# Designing a minibinder against the methyltransferase RsmD

The target is the 16S rRNA (guanine(966)-N(2))-methyltransferase RsmD from a Bacillota bacterium.

Target sequence: MRRYWLMRIIGGSQRHRMIKLPTVRETRATRDAVREAIFSALGSLVTDKVVLDLFAGSGAFGLEALSRGARLSIMSDHNDRCIATINENLQTLKFENGIVWHLDYLKALKRIKTENLMVDIVFLDPPYLDNLCEPVIAMLFKDNLLTEHGIIITETQKPIMIDELMFSKVRYYKYGITRVTIMWR

Starting binder, 66 residues: DDDDDPVRLFYALLAILIVAVKDGLSPEDLRRRLRKLLREAISEDGFSERTVRRVLRAAARRARRQ

Predicted complex (target, then binder):
């Protein structure tokens, strides 16, 4: 019998609702404190935005964004268990504007490009190796996938390597070994 | 090991070079941004100067093909 980890939606229309977490370590959702800090920093900027959760896990970030009024949340993950969990959580929370892609991050980015989509907010919490944030950021700019006032959010253990002047604002947060970087275009 | 992993640095440098082309950065602005990132890579992230030079050459080659 498999145990499920539970986590709560912190704010918005689904505040306090519980969602399931997958059992695999590489797909763990953002901790409550980290998620609260991110969405507090975003404030009303989430409203009516297209959100990309590229390493979605349980969908905790993407679902929180929907609860706080995002127009659309695209939640992508390559892991079967994560996809099943995201779909179950969407059903529980009754969101109609969550899209689930069973794709690795390269295929998800390619799909955004080929479908001529643009994203307003990108959340990057790749597996604990952290080597994927810089490649994805370069790809977002190369293929022009981020809207003019778009926001990139990374969750890493090491400081992200970026040129801050690519962005109008950059903020850094640290919670134990977890580092959050929020980058406004 | 993490201290000599060029992949992160390569893509950070490539991002600046892409923006330079797209946004039309002056050569002086580009040099300033590159110098800042490279100094931080050496002092904060532990990259050797040899690694930094190799990675910068590779990123520049990739950027010229765009």
């Amino acid at each position: 019998m498999r145990r499920y980890w539970l986590m709560r939606i912190i704010g918005g229309s689904q505040r306090h609702r519980m969602i399931k977490l997958p059992t695999v370590r590489e797909t763990r959702a953002t901790r409550d404190a980290v998620r609260e800090a991110i969405f507090s920093a975003l404030g009303s900027l989430v409203t009516d935005k297209v959100v990309l959760d590229l390493f979605a896990g349980s969908g905790a970030f993407g679902l929180e964004a929907l609860s706080r009024g995002a127009r659309l949340s695209i939640m992508s993950d390559h892991n079967d268990r994560c996809i099943a969990t995201i779909n179950e959580n969407l059903q529980t929370l009754k969101f109609e504007n969550g899209i689930v892609w069973h794709l690795d991050y390269l295929k998800a980015l390619k799909r955004i490009k080929t479908e001529n989509l643009m994203v307003d907010i990108v959340f990057l919490d790749p597996p604990y190796l952290d080597n994927l944030c810089e490649p994805v950021i370069a790809m977002l700019f190369k293929d022009n996938l981020l809207t003019e006032h778009g926001i990139i959010i990374t969750e890493t253990q090491k400081p992200i390597m970026i040129d801050e002047l690519m962005f109008s604002k950059v903020r850094y947060y640290k919670y134990g070994i977890t580092r959050v970087t929020i980058m406004w275009r | 090991d993490d201290d000599d992993d060029p992949v992160r640095l390569f893509y950070a440098l490539l991002a600046i070079l892409i923006v330079a082309v797209k946004d039309g950065l002056s050569p002086e602005d580009l040099r300033r941004r590159l110098r800042k990132l490279l100094r931080e890579a050496i002092s904060e992230d532990g990259f050797s100067e040899r690694t930094v030079r190799r990675v910068l050459r590779a990123a520049a080659r990739r950027a010229r093909r765009q």

All structures and binding outcomes here are computed predictions, not laboratory measurements.

## Tyrosine in place of Gln66

The binder's last residue, Gln66, only grazes the target's Lys142. If we introduce tyrosine here, should we expect the binder to improve?

Result: Yes, improvement is expected, and this variant becomes the incumbent. Tyr66 rests against Lys142, probably covering the lysine's hydrocarbon stem better than polar glutamine does. The binder's Asp4 also gains contact with the target's Asn131.

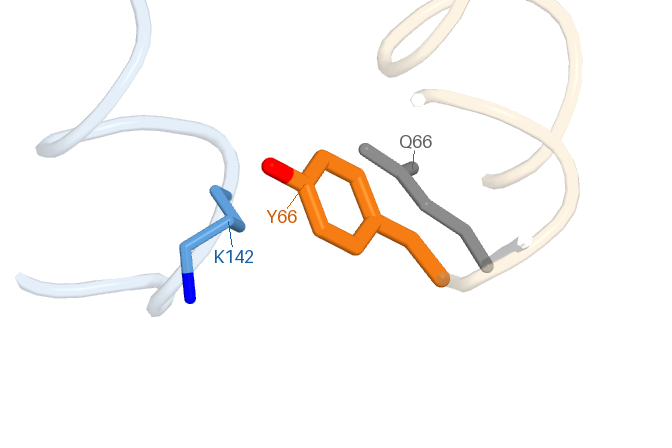
Tyrosine (orange) in place of Gln66 (gray), beside the target's Lys142 (blue). Throughout, dashed lines are the polar contacts of just the one model drawn; the text goes by what most predictions agree on, which may be fewer bonds.

## Lysine in place of Leu9, arginine in place of Tyr11

In the binder's first helix, Leu9 touches the target's Met161, while Tyr11 lies across its Glu134, Pro135 and Ala138. Is this variant an improvement or a regression?

Result: A large predicted regression, with no reliable binding pose. Both substitutions bring charge to largely nonpolar contacts, so either could be responsible.

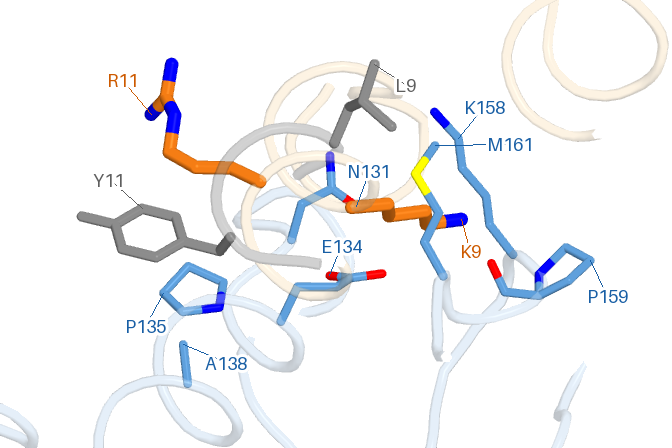
Binder Lys9 and Arg11, overlaid on the earlier pose near target Glu134, Pro135, Ala138 and Met161.

## Tyrosine in place of Arg8, aspartate in place of Ile18

The binder's Arg8 forms a salt bridge with the target's Glu134, hydrogen-bonds to its Pro159 backbone, and touches its Asn131 and Met161, with the like-charged Lys158 nearby. Further along the first helix, Ile18 meets the target's Phe141 and Lys142. Is this pair of substitutions bad news?

Result: Yes, predicted binding suffers badly, and the binder cannot be placed with confidence. Tyrosine cannot keep the salt bridge, and aspartate is a poor partner for a phenyl ring; both may contribute.

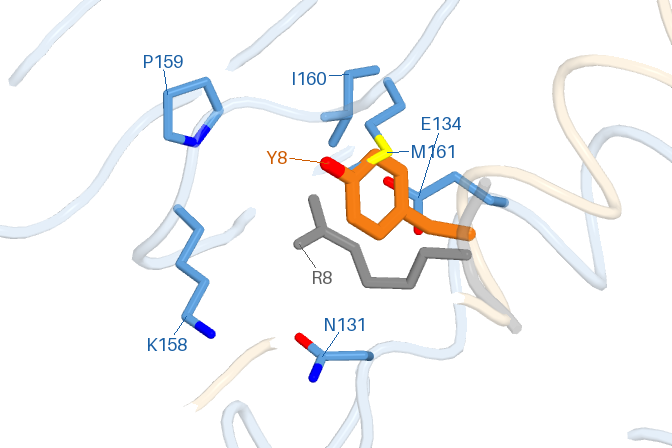
Tyrosine in place of Arg8, overlaid on the earlier pose near target Asn131, Glu134, Pro159 and Met161.

## Serine in place of Asp5, histidine in place of Arg33

The binder's loop residue Asp5 brushes the target's Lys158. Arg33, in the second helix, lies against the target's Asp163 and Leu165, forming a salt bridge with the aspartate and a hydrogen bond to the leucine's backbone. Would we regret ordering this variant?

Result: Probably; modelled binding gets much worse, and the pose becomes uncertain. Shorter, mostly neutral histidine is unlikely to reproduce arginine's bonds, though the serine may also matter.

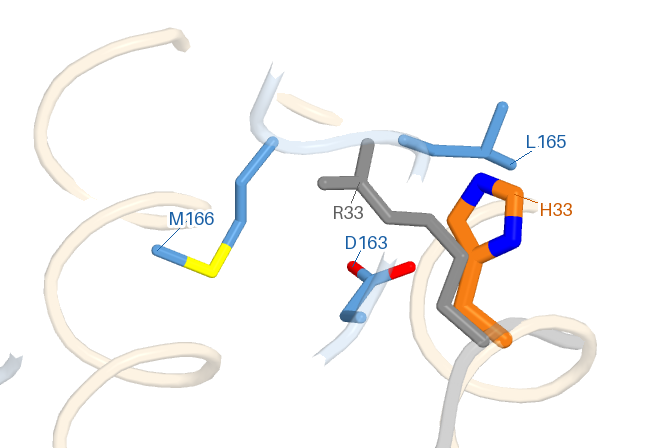
Histidine in place of Arg33, overlaid on the earlier pose near target Asp163 and Leu165.

## Valine in place of Ile18, tyrosine in place of both Arg33 and Phe47

Ile18 and Arg33 make the contacts just described, and the binder's Phe47 reaches the target's Met161 from a loop. Do these substitutions hurt binding?

Result: Yes, severely in the prediction, which finds no convincing pose. The changes at 18 and 47 are chemically mild, making the lost Arg33 salt bridge the leading, but unproven, suspect.

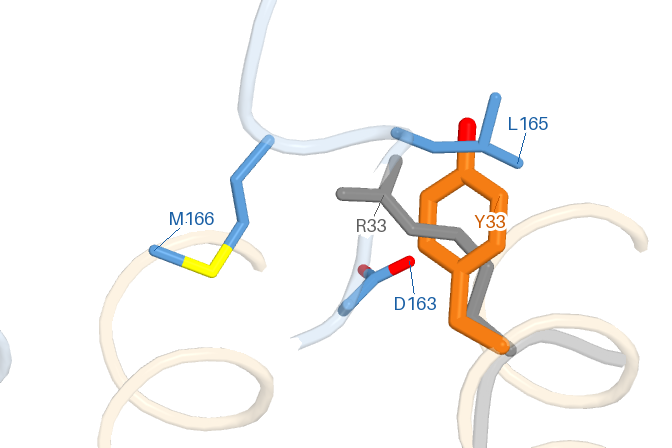
Tyrosine in place of Arg33, overlaid on the earlier pose near target Asp163 and Leu165.

## Glutamine in place of Ile18, lysine in place of Arg33, valine in place of Leu37

Alongside Ile18 and Arg33, this variant changes the binder's Leu37, a second-helix residue that skims the target's Ile162. With these three substitutions, should we expect improvement?

Result: No, expect a steep decline, with no dependable pose. Keeping a positive charge at 33 does not suffice in this combination. Lysine may miss arginine's bonding geometry, or polar glutamine may suit the target's Phe141 poorly.

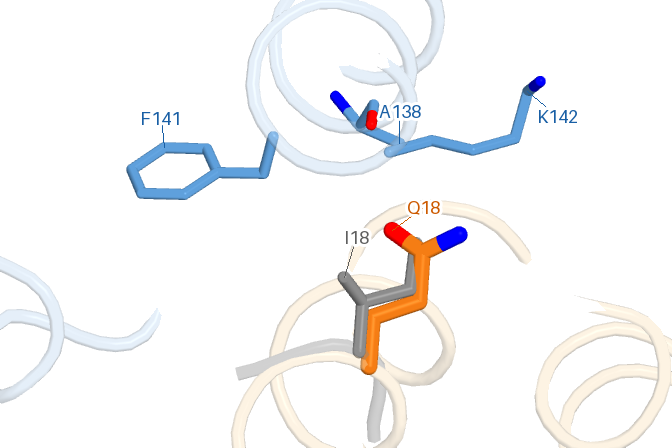
Glutamine in place of Ile18, overlaid on the earlier pose near target Ala138, Phe141 and Lys142.

## Methionine in place of Leu9, leucine in place of Tyr11, isoleucine in place of Arg33

These binder residues touch, respectively, the target's Met161, its helix around Pro135, and its Asp163 and Leu165. Is the variant an improvement or a regression on the incumbent?

Result: A major predicted regression, leaving the pose unresolved. An aromatic ring and a salt bridge disappear together, and nonpolar replacements apparently cannot compensate.

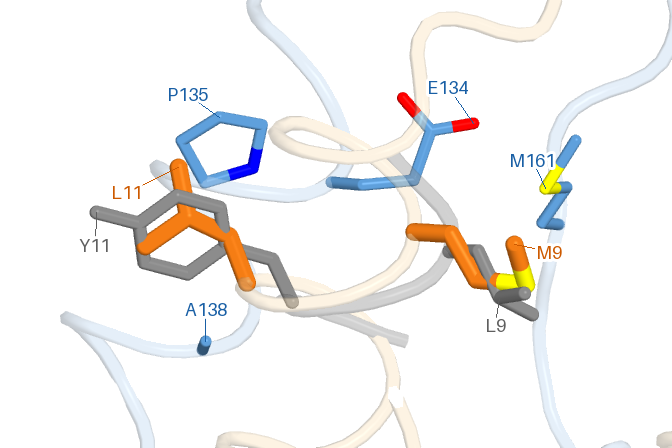
Binder Met9 and Leu11, overlaid on the earlier pose near target Glu134, Pro135, Ala138 and Met161.

## Leucine in place of Tyr66

The incumbent's Tyr66 leans on the target's Lys142. Is leucine here bad news?

Result: No, it is neutral news: predicted binding is about the same, and tyrosine stays. Leu66 keeps the Lys142 contact, suggesting that nonpolar surface matters here more than an aromatic ring.

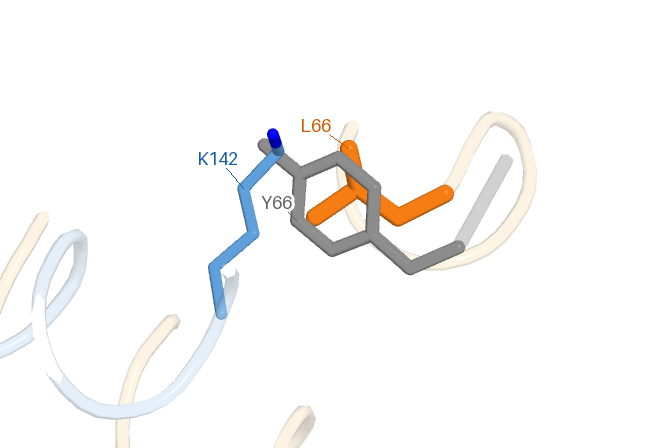
Leucine in place of Tyr66, beside target Lys142.

## Aspartate in place of Tyr11, phenylalanine in place of Ala12

The binder's Tyr11 covers the target's Glu134, Pro135 and Ala138, while its neighbour Ala12 sits against the target's Met161. Is this an order we would regret?

Result: Probably; computed binding falls sharply, and no trustworthy pose emerges. Aspartate could repel Glu134, and phenylalanine could overfill the space alanine occupies.

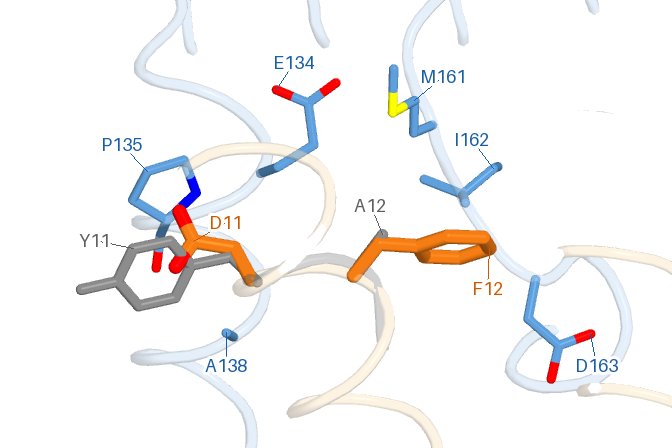
Binder Asp11 and Phe12, overlaid on the earlier pose near target Glu134, Pro135, Ala138 and Met161.

## Lysine in place of Ile16

Ile16, in the binder's first helix, contacts the target's Asp163. Does lysine here hurt binding?

Result: Yes, greatly in the model, which no longer settles on a pose. A nearby aspartate does not guarantee a useful salt bridge. Isoleucine probably supplies snug packing that a flexible, charged chain cannot.

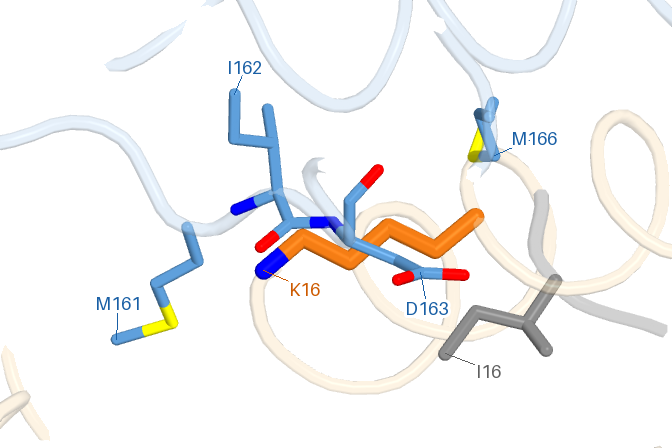
Lysine in place of Ile16, overlaid on the earlier pose near target Asp163 and Met166.

## Histidine in place of Asp45

Asp45, in the binder's second helix, touches the target's Met161. If we introduce histidine, should we expect improvement?

Result: Yes, improvement is expected, giving a new incumbent. His45 contacts both Pro159 and Met161 on the target, and its ring plausibly suits these nonpolar residues better than a carboxylate. The binder's Asp4 trades its Asn131 contact for a salt bridge with the target's Lys158, Arg8 no longer sits close to that lysine, and the binder's Leu37 now reaches Met161.

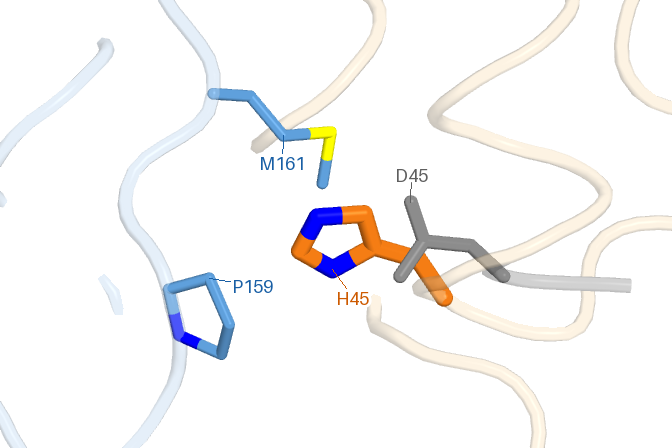
Histidine in place of Asp45, beside target Pro159 and Met161.

## Lysine in place of Ala12

The binder's Ala12 nestles against the target's Met161. Is lysine here an improvement or a regression?

Result: A large predicted regression, without a credible pose. This time position 12 changes alone. Together with the phenylalanine variant, it suggests there is little room for a bigger side chain.

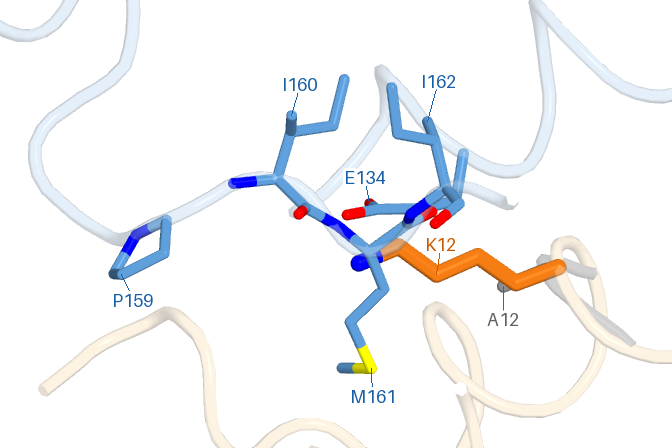
Lysine in place of Ala12, overlaid on the earlier pose near target Pro159, Ile160 and Met161.

## Lysine in place of Tyr11

The binder's Tyr11 still spans the target's Glu134, Pro135 and Ala138. Is lysine here bad news?

Result: Yes, predicted binding suffers heavily, and the placement becomes unreliable. Any attraction to Glu134 seems unable to replace a flat ring over proline and alanine. That reading also fits the arginine, leucine and aspartate variants.

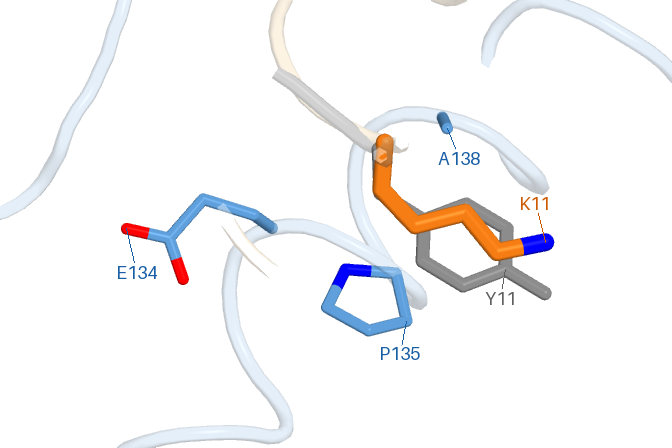
Lysine in place of Tyr11, with target Glu134, Pro135 and Ala138.

## Glutamate in place of Asp29, methionine in place of Tyr66

Asp29, in the binder's second helix, makes no lasting target contact, while Tyr66 rests on the target's Lys142. Would we regret ordering this pair?

Result: No, predicted binding improves, and both substitutions enter the incumbent. The longer Glu29 just reaches the target's Leu165, Met66 keeps the Lys142 contact, and the binder's Leu37 loses touch with the target's Met161. These small shifts do not clearly explain the gain or show which substitution produces it.

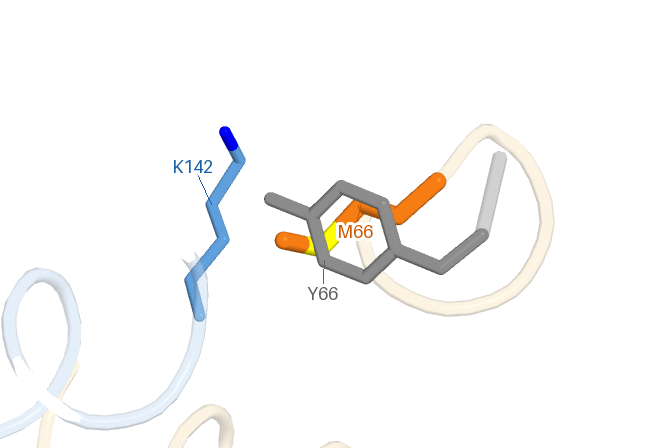
Methionine in place of Tyr66, beside target Lys142.

## Glutamine in place of Lys22, glutamate in place of Arg35, arginine in place of Lys36

Lys22, in the binder's first helix, hydrogen-bonds to the backbone of the target's Phe141 and Lys142. Arg35 and Lys36, in the second helix, have no consistent target contact. Do these substitutions hurt binding?

Result: No, they are predicted to help, and all three are kept. Gln22 retains only the Phe141 bond, Glu35 still makes no stable contact, and Arg36 lightly touches the target's Asp163, Glu164 and Leu165. Less positive charge near Lys142, or arginine beside that acidic stretch, might help, but neither is tested alone.

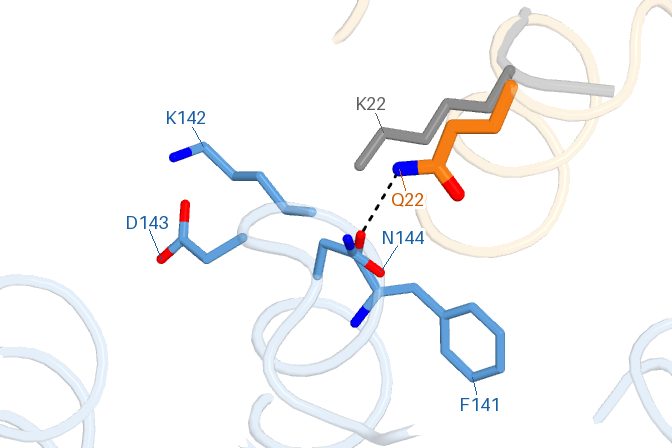
Glutamine in place of Lys22, near target Phe141 and Lys142.

## The final design

This last incumbent is the best design overall, with a confidently modelled interface and predicted binding far better than at the start. It carries Gln22, Glu29, Glu35, Arg36, His45 and Met66.

Final sequence: DDDDDPVRLFYALLAILIVAVQDGLSPEELRRRLERLLREAISEHGFSERTVRRVLRAAARRARRM

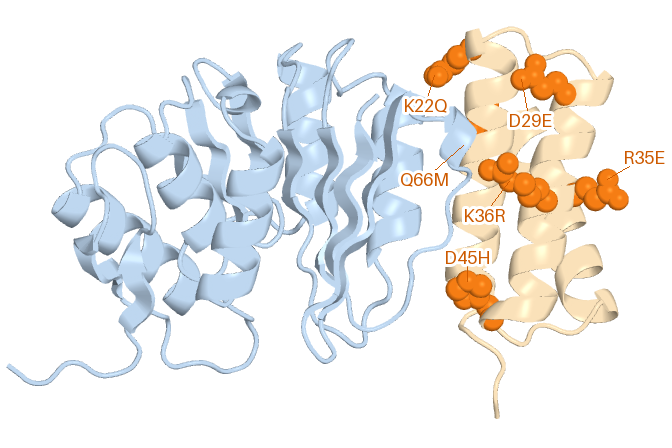
The final complex, with the target pale blue, the binder pale orange, and side chains that differ from the start as orange spheres.

## What this target wants from a binder

The predictions favor preserving the packing face of the binder's first helix: an aromatic Tyr11 over the target's Pro135 and Ala138, a small Ala12 against its Met161, and a nonpolar Ile16 beside its Asp163. Lysine alone at any of these positions sharply lowers predicted binding, even with an acidic partner nearby. The binder's Leu9, Ala15, Ile18, Val19 and Phe47 supply further nonpolar contacts, though none is tested alone.

The models also favor keeping the binder's Arg8 and Arg33, paired with the target's Glu134 and Asp163. Every variant replacing either fares much worse, although always alongside other substitutions.

The predicted gains lie around the rim: histidine at binder position 45 against the target's Pro159 and Met161, a side chain with ample nonpolar surface at 66 against its Lys142, and the jointly introduced changes at 22, 29, 35 and 36. The predictions favor refining these edges while avoiding new charge or extra bulk in the central packing.